Residue replacements in a minibinder against a putative restriction endonuclease domain

The target was a putative restriction endonuclease domain-containing protein from unclassified Betaproteobacteria, possibly represented by a single domain. Its site comprised an exposed strand and the surrounding loops. All structures and binding effects described here, however plausible, were computed rather than measured.

Target sequence: MRYRDLCDDPCFANVPGKIEIDVWGRMVMSPPGTYHALVQGRLCHRLAVLGGEPLGEAAIATAMGLFVTDAGWASAEFIRLHRGESPFMTAPELCVEIASPSNSAKEMEEKVAAYLGAGAQEVWILYLQSKRCEFYGQQGLLQQSRFPVDLSDLFK

Starting binder, 91 residues: SEEELIEIEYIVREEEEFEEIMREALKRAGMPSERLMELLKRGFKDSMKIADAVLIKVIENKEGNIKAIIIELILTEEGAKYKIKEIAKLR

Computed backbone of the complex, before any changes:
């Protein structure tokens, strides 16, 4: 079963959590966490200040697998070019992963590489346990993001 | 820091067994959906064309809360050759 066949099915729009395909072709179903959802919603709201389109959970086809962002942002130009794609065949400019204690560091590294390789300008990792953010660009970890979004009190 | 997780595995060769295990796991995970179950059953039928069995892995924390459900194939020799060819195309 191919992910595109699932992406067009209305049941994916109503399934809580994420359904992804990893580099080995395994289907991975991850249930939602309550705090994860709270932080996710707060971030999506704040991304609206950037002027393009805040994104929720978006499925992105990458060379390393089919991954679903927790949040993101796309320019108006990106949306104009790609809005008919399911999954997106190119990553939007900003992709965000929200890491819980159940996520390994290796898993997060793989997703960062996957999104950057698919064309993202930045990938953010928000760590729920340590309550901190990392920003990755094409050249590696950044001291600060080029996206001017207020992240204060995000983890309250 | 990483949470300690327990992996429970089921090796499944029949659709009825697949459906029973998946319905229970999805319910426990808070992800029940009749439409998703229909898609998974169709996927099972298609997968058994190239697989000897389906491996269902249920990943839980110490409290028994499901963190992930993973479906993977135990491929036939023919299916393994096909899968390697598909991976090579992605590189």
């Amino acid at each position: 079963m191919r992910y595109r066949d699932l992406c067009d099915d209305p049941c994916f729009a109503n399934v809580p959590g994420k359904i992804e395909i990893d580099v080995w072709g395994r289907m991975v179903m991850s249930p939602p966490g309550t705090y994860h959802a709270l932080v996710q919603g707060r971030l999506c709201h704040r991304l609206a200040v950037l002027g393009g389109e805040p994104l929720g959970e978006a499925a992105i086809a990458t060379a390393m697998g089919l991954f679903v962002t927790d949040a993101g942002w796309a320019s108006a130009e990106f949306i104009r070019l790609h809005r008919g794609e399911s999954p997106f065949m190119t990553a939007p400019e900003l992709c965000v992963e929200i890491a819980s204690p159940s996520n390994s560091a290796k898993e997060m590294e793989e997703k960062v590489a996957a999104y950057l390789g698919a064309g993202a300008q930045e990938v953010w990792i928000l760590y729920l346990q340590s309550k901190r953010c990392e920003f990755y660009g094409q050249q590696g970890l950044l001291q600060q993001s080029r996206f001017p979004v207020d992240l204060s009190d995000l983890f309250k | 820091s990483e949470e300690e997780l327990i992996e429970i595995e089921y090796i499944v060769r029949e659709e009825e067994e697949f459906e029973e295990i998946m319905r229970e796991a999805l319910k426990r995970a808070g992800m029940p959906s009749e439409r998703l179950m229909e898609l998974l059953k169709r996927g099972f039928k298609d997968s058994m064309k190239i697989a000897d069995a389906v491996l269902i892995k249920v990943i839980e924390n110490k409290e028994g809360n499901i963190k992930a459900i993973i479906i993977e194939l135990i491929l036939t020799e023919e299916g393994a050759k096909y899968k390697i060819k598909e991976i090579a195309k992605l590189r």

Initially, the binder's third strand paired with the target strand through backbone hydrogen bonds from I69 to target M29 and from I71 to target M27. Its first two helices lay against neighbouring nonpolar residues, while binder R35 and E72 formed salt bridges with target D9 and R26, respectively. Each step altered the current lead, the best binder up to that point.

1. The K67->L, I71->Y variant was predicted to bind far less tightly than the starting design, which remained the lead. K67 had rested against target S102 and I71 against target M29, but the variant could not be placed reliably. A bulky ring may have fitted poorly between the paired strands, although either replacement could have been responsible.

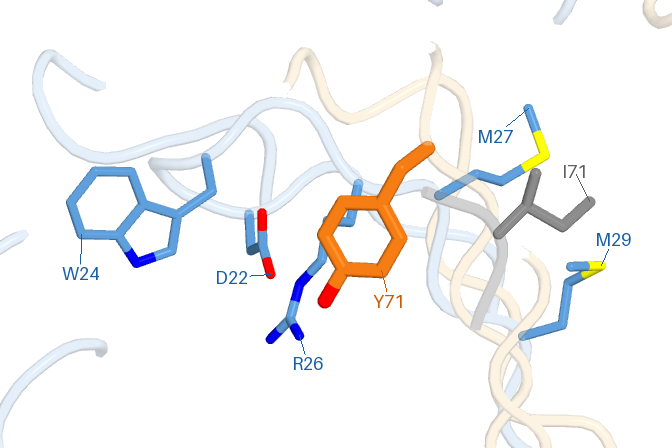
I71->Y overlaid on the earlier pose near target M27 and M29, with the old side chain gray, the new one orange and target residues blue. Only one of the repeated predictions is pictured each time, with dashes for its possible hydrogen bonds; the description keeps to bonds found in a majority of the models.

2. E72->G with L90->I was predicted to make a much worse binder, and was discarded. No dependable pose emerged. L90 had made no steady contact, whereas glycine removed the carboxylate that paired with target R26 and is also a poor strand former, making position 72 the likelier cause.

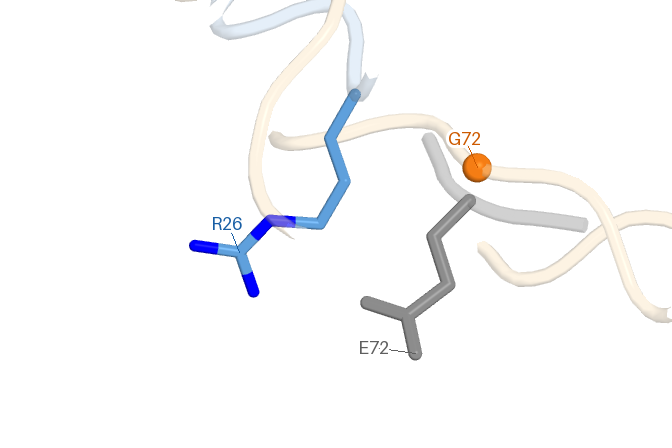
E72->G overlaid on the earlier pose beside target R26.

3. Relative to the current lead, G43->M with A68->T left predicted affinity about the same, and was not adopted. Methionine reached target M1 and M27, and binder R42 gained a salt bridge with target D9, without evident benefit. Threonine, like alanine, only grazed the target around V28 to P31.

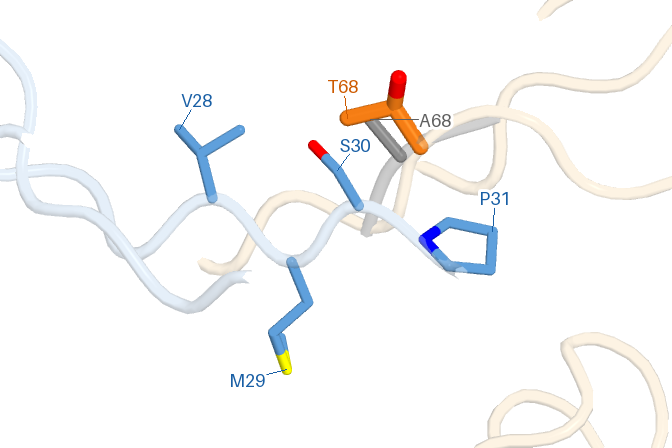
A68->T beside target V28, M29, S30 and P31.

4. Under E2->N and I71->M, computed affinity fell sharply, and the lead was unchanged. The binding mode became uncertain. E2 had only brushed the target around P101, so the more plausible cause was exchanging the β-branched, strand-favoring I71 for a longer, flexible residue.

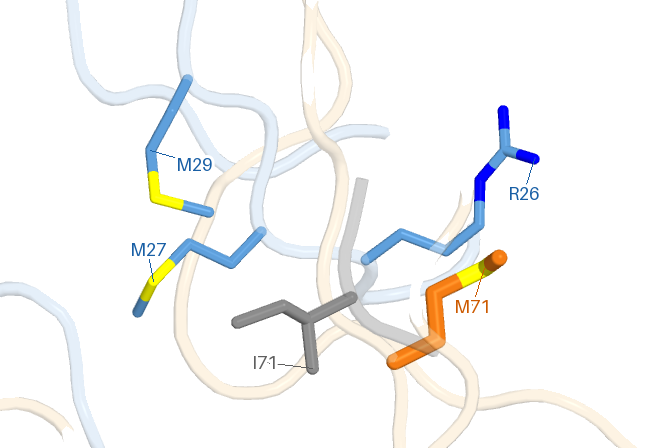
I71->M overlaid on the earlier pose near target R26, M27 and M29.

5. S1->E with L5->M was predicted to be neutral for binding, and was not retained. Position 1 lost its backbone hydrogen bond to target Q129, while methionine took over leucine's contact with target S102. This edge of the interface appeared tolerant.

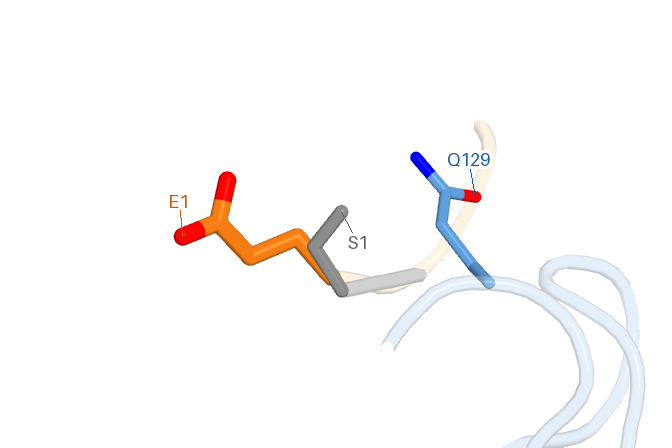
S1->E beside target Q129.

6. The I69->L, I70->V variant was expected to bind much less tightly than the current lead, and was set aside. I69 had lain against target M29 and I70 against target R26 and V28; afterwards no credible pose was found. Both replacements were conservative, suggesting that the paired strand was sensitive to side-chain shape.

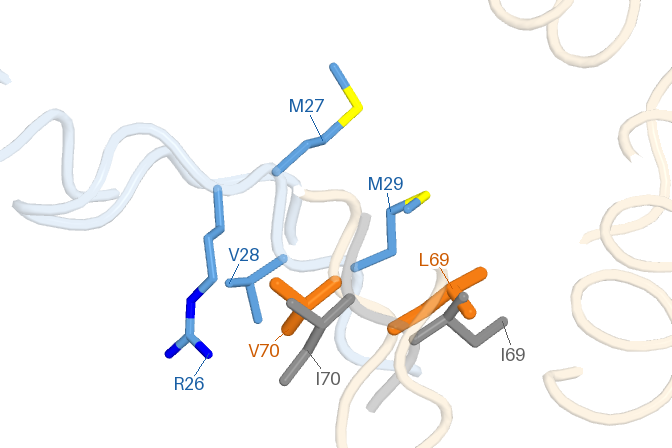
I69->L and I70->V overlaid on the earlier pose along target R26 to M29.

7. A68->R with R91->Q was predicted to make a better binder, which became the current lead. Where alanine had hardly reached the target, arginine lay along target V28, hydrogen-bonded to the backbone of target S102 and formed a salt bridge with target E107. Position 91 had no steady contact before or after, so the gain most likely came from arginine's reach and charge.

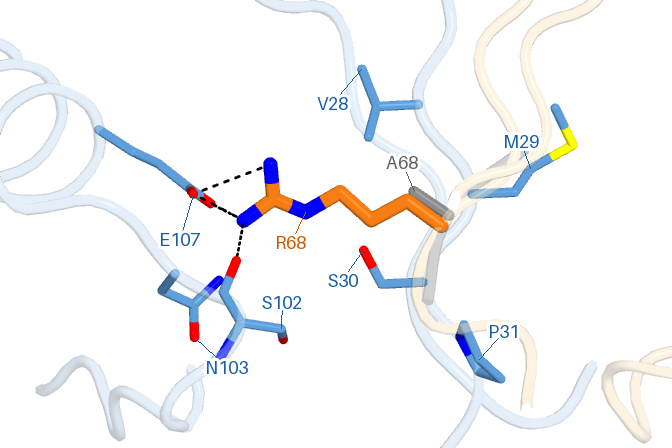
A68->R among target V28, S102 and E107.

8. Against this new baseline, R35->Y, L39->I and R68->H lowered predicted affinity, and were rejected. Histidine kept the contact with target V28 and hydrogen-bonded to target S30, but lost the links to target S102 and E107. Tyrosine gave up the salt bridge with target D9, while I39 added contact with target M1. Either lost charge pair could have explained the decline.

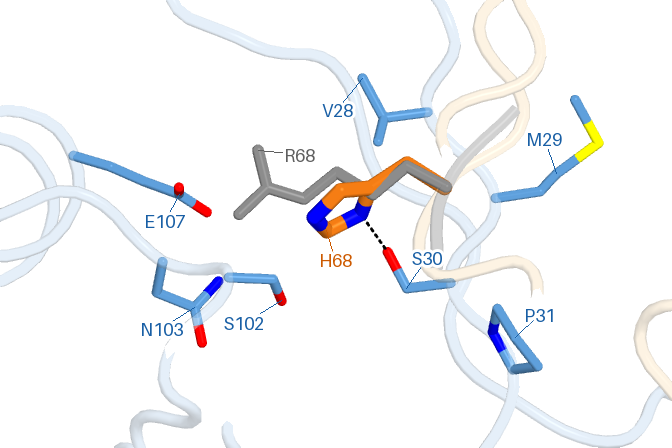
R68->H among target V28, S30, S102 and E107.

9. Under A29->R and R68->L, modelled affinity dropped steeply, so the lead stood. The variant had no trustworthy pose. Leucine could not supply arginine's polar bonds, and a long charged residue may have crowded target P31, against which the small A29 had sat.

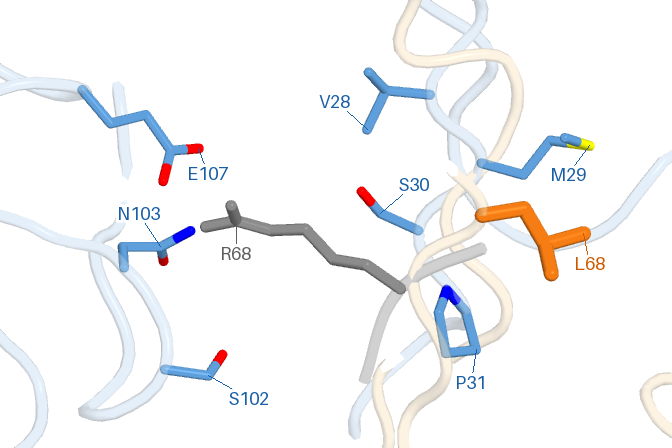
R68->L overlaid on the earlier pose near target V28, S102 and E107.

10. L36->V with R68->Q was predicted to destabilize binding, and was not kept. The shorter valine still touched target V15 but no longer target I19. Glutamine retained only the contact with target V28, suggesting that a shorter, uncharged polar residue could not stand in for arginine.

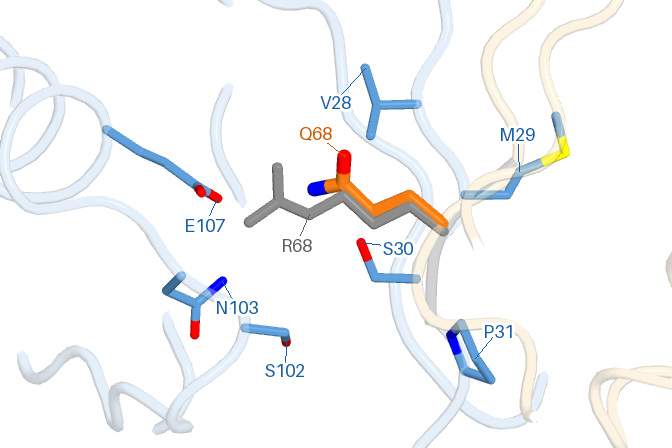
R68->Q near target V28, S102 and E107.

11. The E34->Q, R68->S variant was predicted to bind less tightly than the current lead, and was dropped. Serine merely skimmed the target strand, forfeiting the bonds to target S102 and E107. Position 34 had no steady contact in either form, which again implicated the loss of arginine.

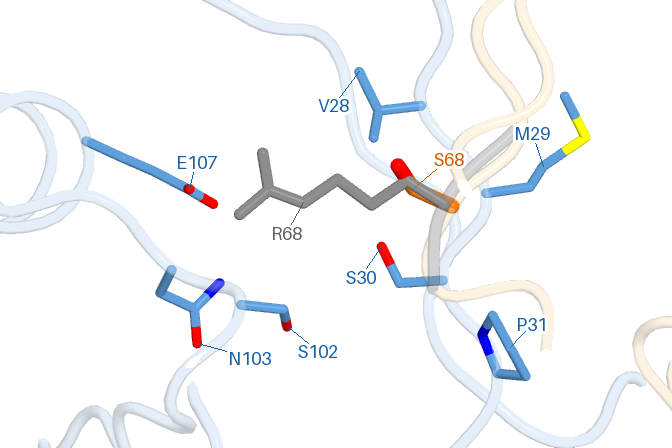
R68->S near target V28, S102 and E107.

12. A25->L, I71->V and A80->R together were predicted to make a better binder, and this variant became the current lead. Valine preserved the backbone bond to target M27 and the contact with target M29. L25 made no steady contact, and R80 only grazed target W24. Elsewhere, binder R68 gained a hydrogen bond to target S30, and binder K57 no longer lay close to the like-charged target R26. A smaller β-branched residue may have let the strands settle better, although its effect was not isolated.

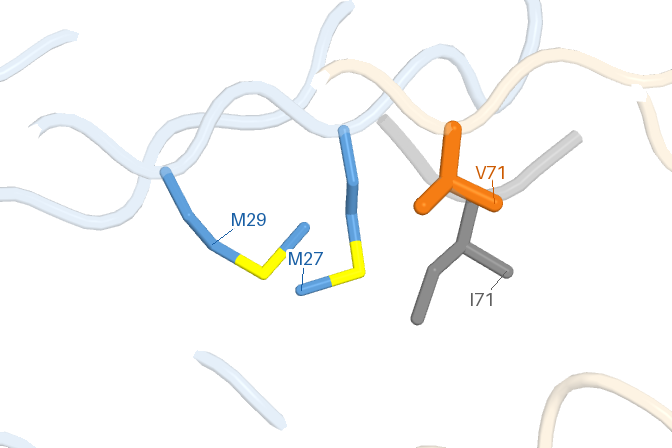
I71->V beside target M27 and M29.

13. Compared with that lead, K67->R, E72->Y and I84->L greatly lowered predicted affinity, and were discarded. Tyrosine hydrogen-bonded to target R26 but could not replace the salt bridge. L84 loosened the contact with target W24, and binder V71 lost target M29. R67 remained as marginal as lysine, so the other replacements seemed likelier causes.

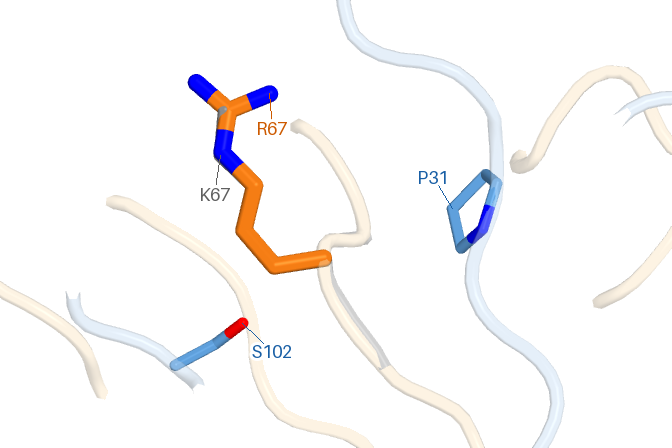
K67->R near target P31 and S102.

14. Under G43->L and F44->W, computed affinity declined, leaving the lead in place. Leucine newly touched target M27, while position 44 still made no steady contact. Binder L75 and K83 lost target W24, and binder K57 again approached target R26. The added bulk may have shifted the binder at a cost exceeding any local gain.

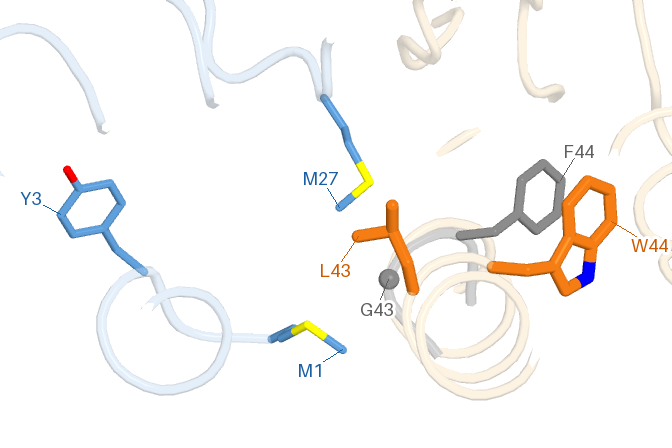
G43->L and F44->W near target M1, Y3 and M27.

15. The combination of E20->R, L39->S and V71->I was predicted to destabilize binding, and was not adopted. Serine hydrogen-bonded to target D9 but offered less nonpolar surface beside target F12, and position 20 stayed out of steady contact. Isoleucine added side-chain contact with target M27, yet binder R68 lost its hydrogen bond to target S30 and binder K57 neared target R26. This partly reversed step 12, consistent with a preference for valine.

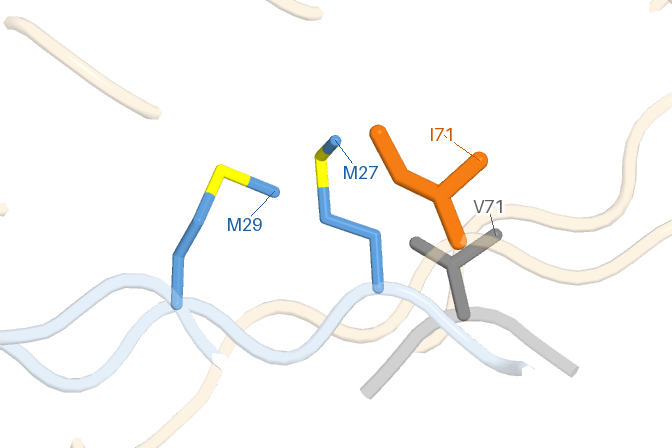
V71->I beside target M27 and M29.

16. The L73->P, K83->M variant was predicted to bind more tightly, and became the current lead. Methionine lay against target W24 as lysine had, but its uncharged side chain may have suited the indole ring better. Proline made only glancing contacts with target W24 to R26, and binder L40 gained target M29. These small differences did not clearly explain the improvement.

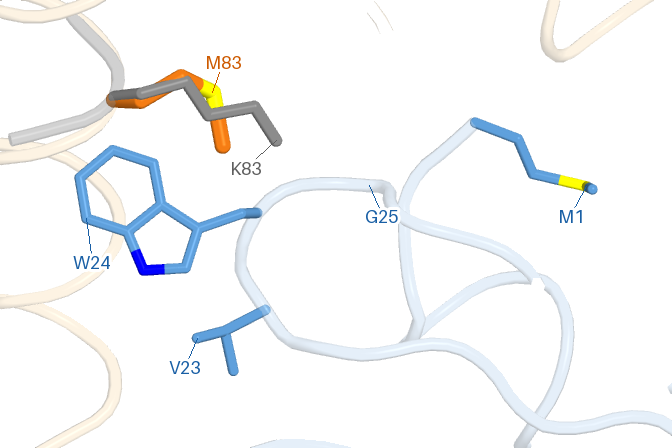
K83->M near target V23 and W24.

17. G30->V, L36->I and I69->W were predicted to make a far worse binder, and were rejected. Tryptophan kept the backbone bond to target M29 and reached target P31; I36 added target P16, while V30 lost glycine's faint touch there. However, binder M22 and M31 both lost target M29, and binder R35 lost its salt bridge. The large ring may have displaced its neighbours.

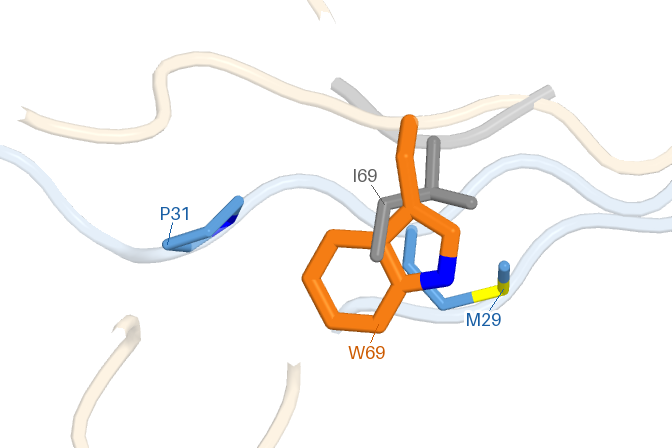
I69->W beside target M29 and P31.

18. Relative to the current lead, M31->F, G43->F and E72->D strongly lowered predicted affinity, and were not kept. F31 exchanged target M29 for P16, and F43 reached target L6, I21, G25 and M27. The shorter aspartate touched target R26 without forming the salt bridge, and binder L40 and V71 also lost target M29. The new aromatic contacts apparently could not offset these losses.

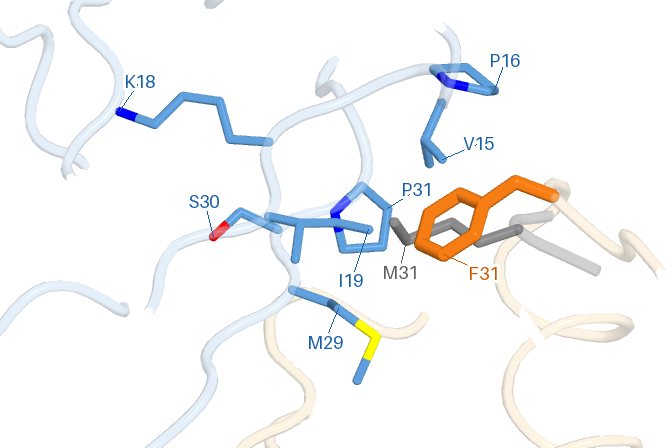
M31->F near target V15, P16, M29 and P31.

The best design was that of step 16. It carried A25->L, A68->R, I71->V, L73->P, A80->R, K83->M and R91->Q, had a confidently modelled interface, and was predicted to bind far better than the starting design.

Final binder: SEEELIEIEYIVREEEEFEEIMRELLKRAGMPSERLMELLKRGFKDSMKIADAVLIKVIENKEGNIKRIIVEPILTEEGRKYMIKEIAKLQ

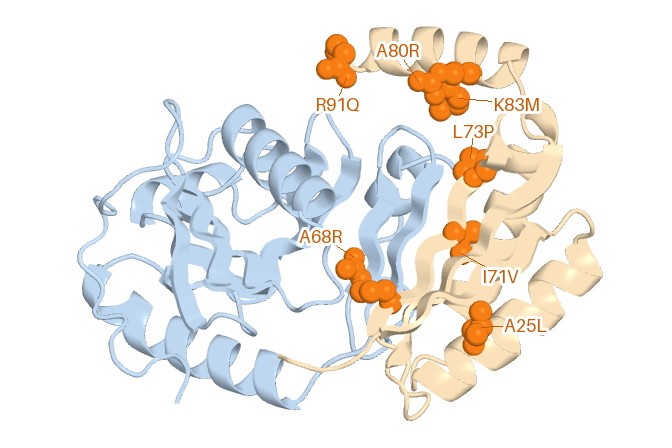
The final complex, with the target pale blue, the binder pale orange and side chains differing from the start as orange spheres.

For this target, the predictions favored a binder strand paired with target M27 and M29, with β-branched residues at its centre: isoleucine at 69 and 70, and valine at 71. Long charged residues flanked them, arginine at 68 reaching target S102 and E107, and glutamate at 72 pairing with target R26. Binder M22, M31 and L40 enclosed target M29, L36 and L39 covered target I19 and F12, and R35 paired with target D9. Binder L75, M83, I84 and I87 provided a nonpolar surface for target W24.

The predictions disfavored variants with aromatic residues at 31, 43, 69 or 71, any substitute for R68 or E72, or looser packing around target M29, while extra contacts at 43 brought no evident gain. Because replacements were always made in groups, these preferences remained inferences, firmest where several variants agreed, as at 68, 71 and 72.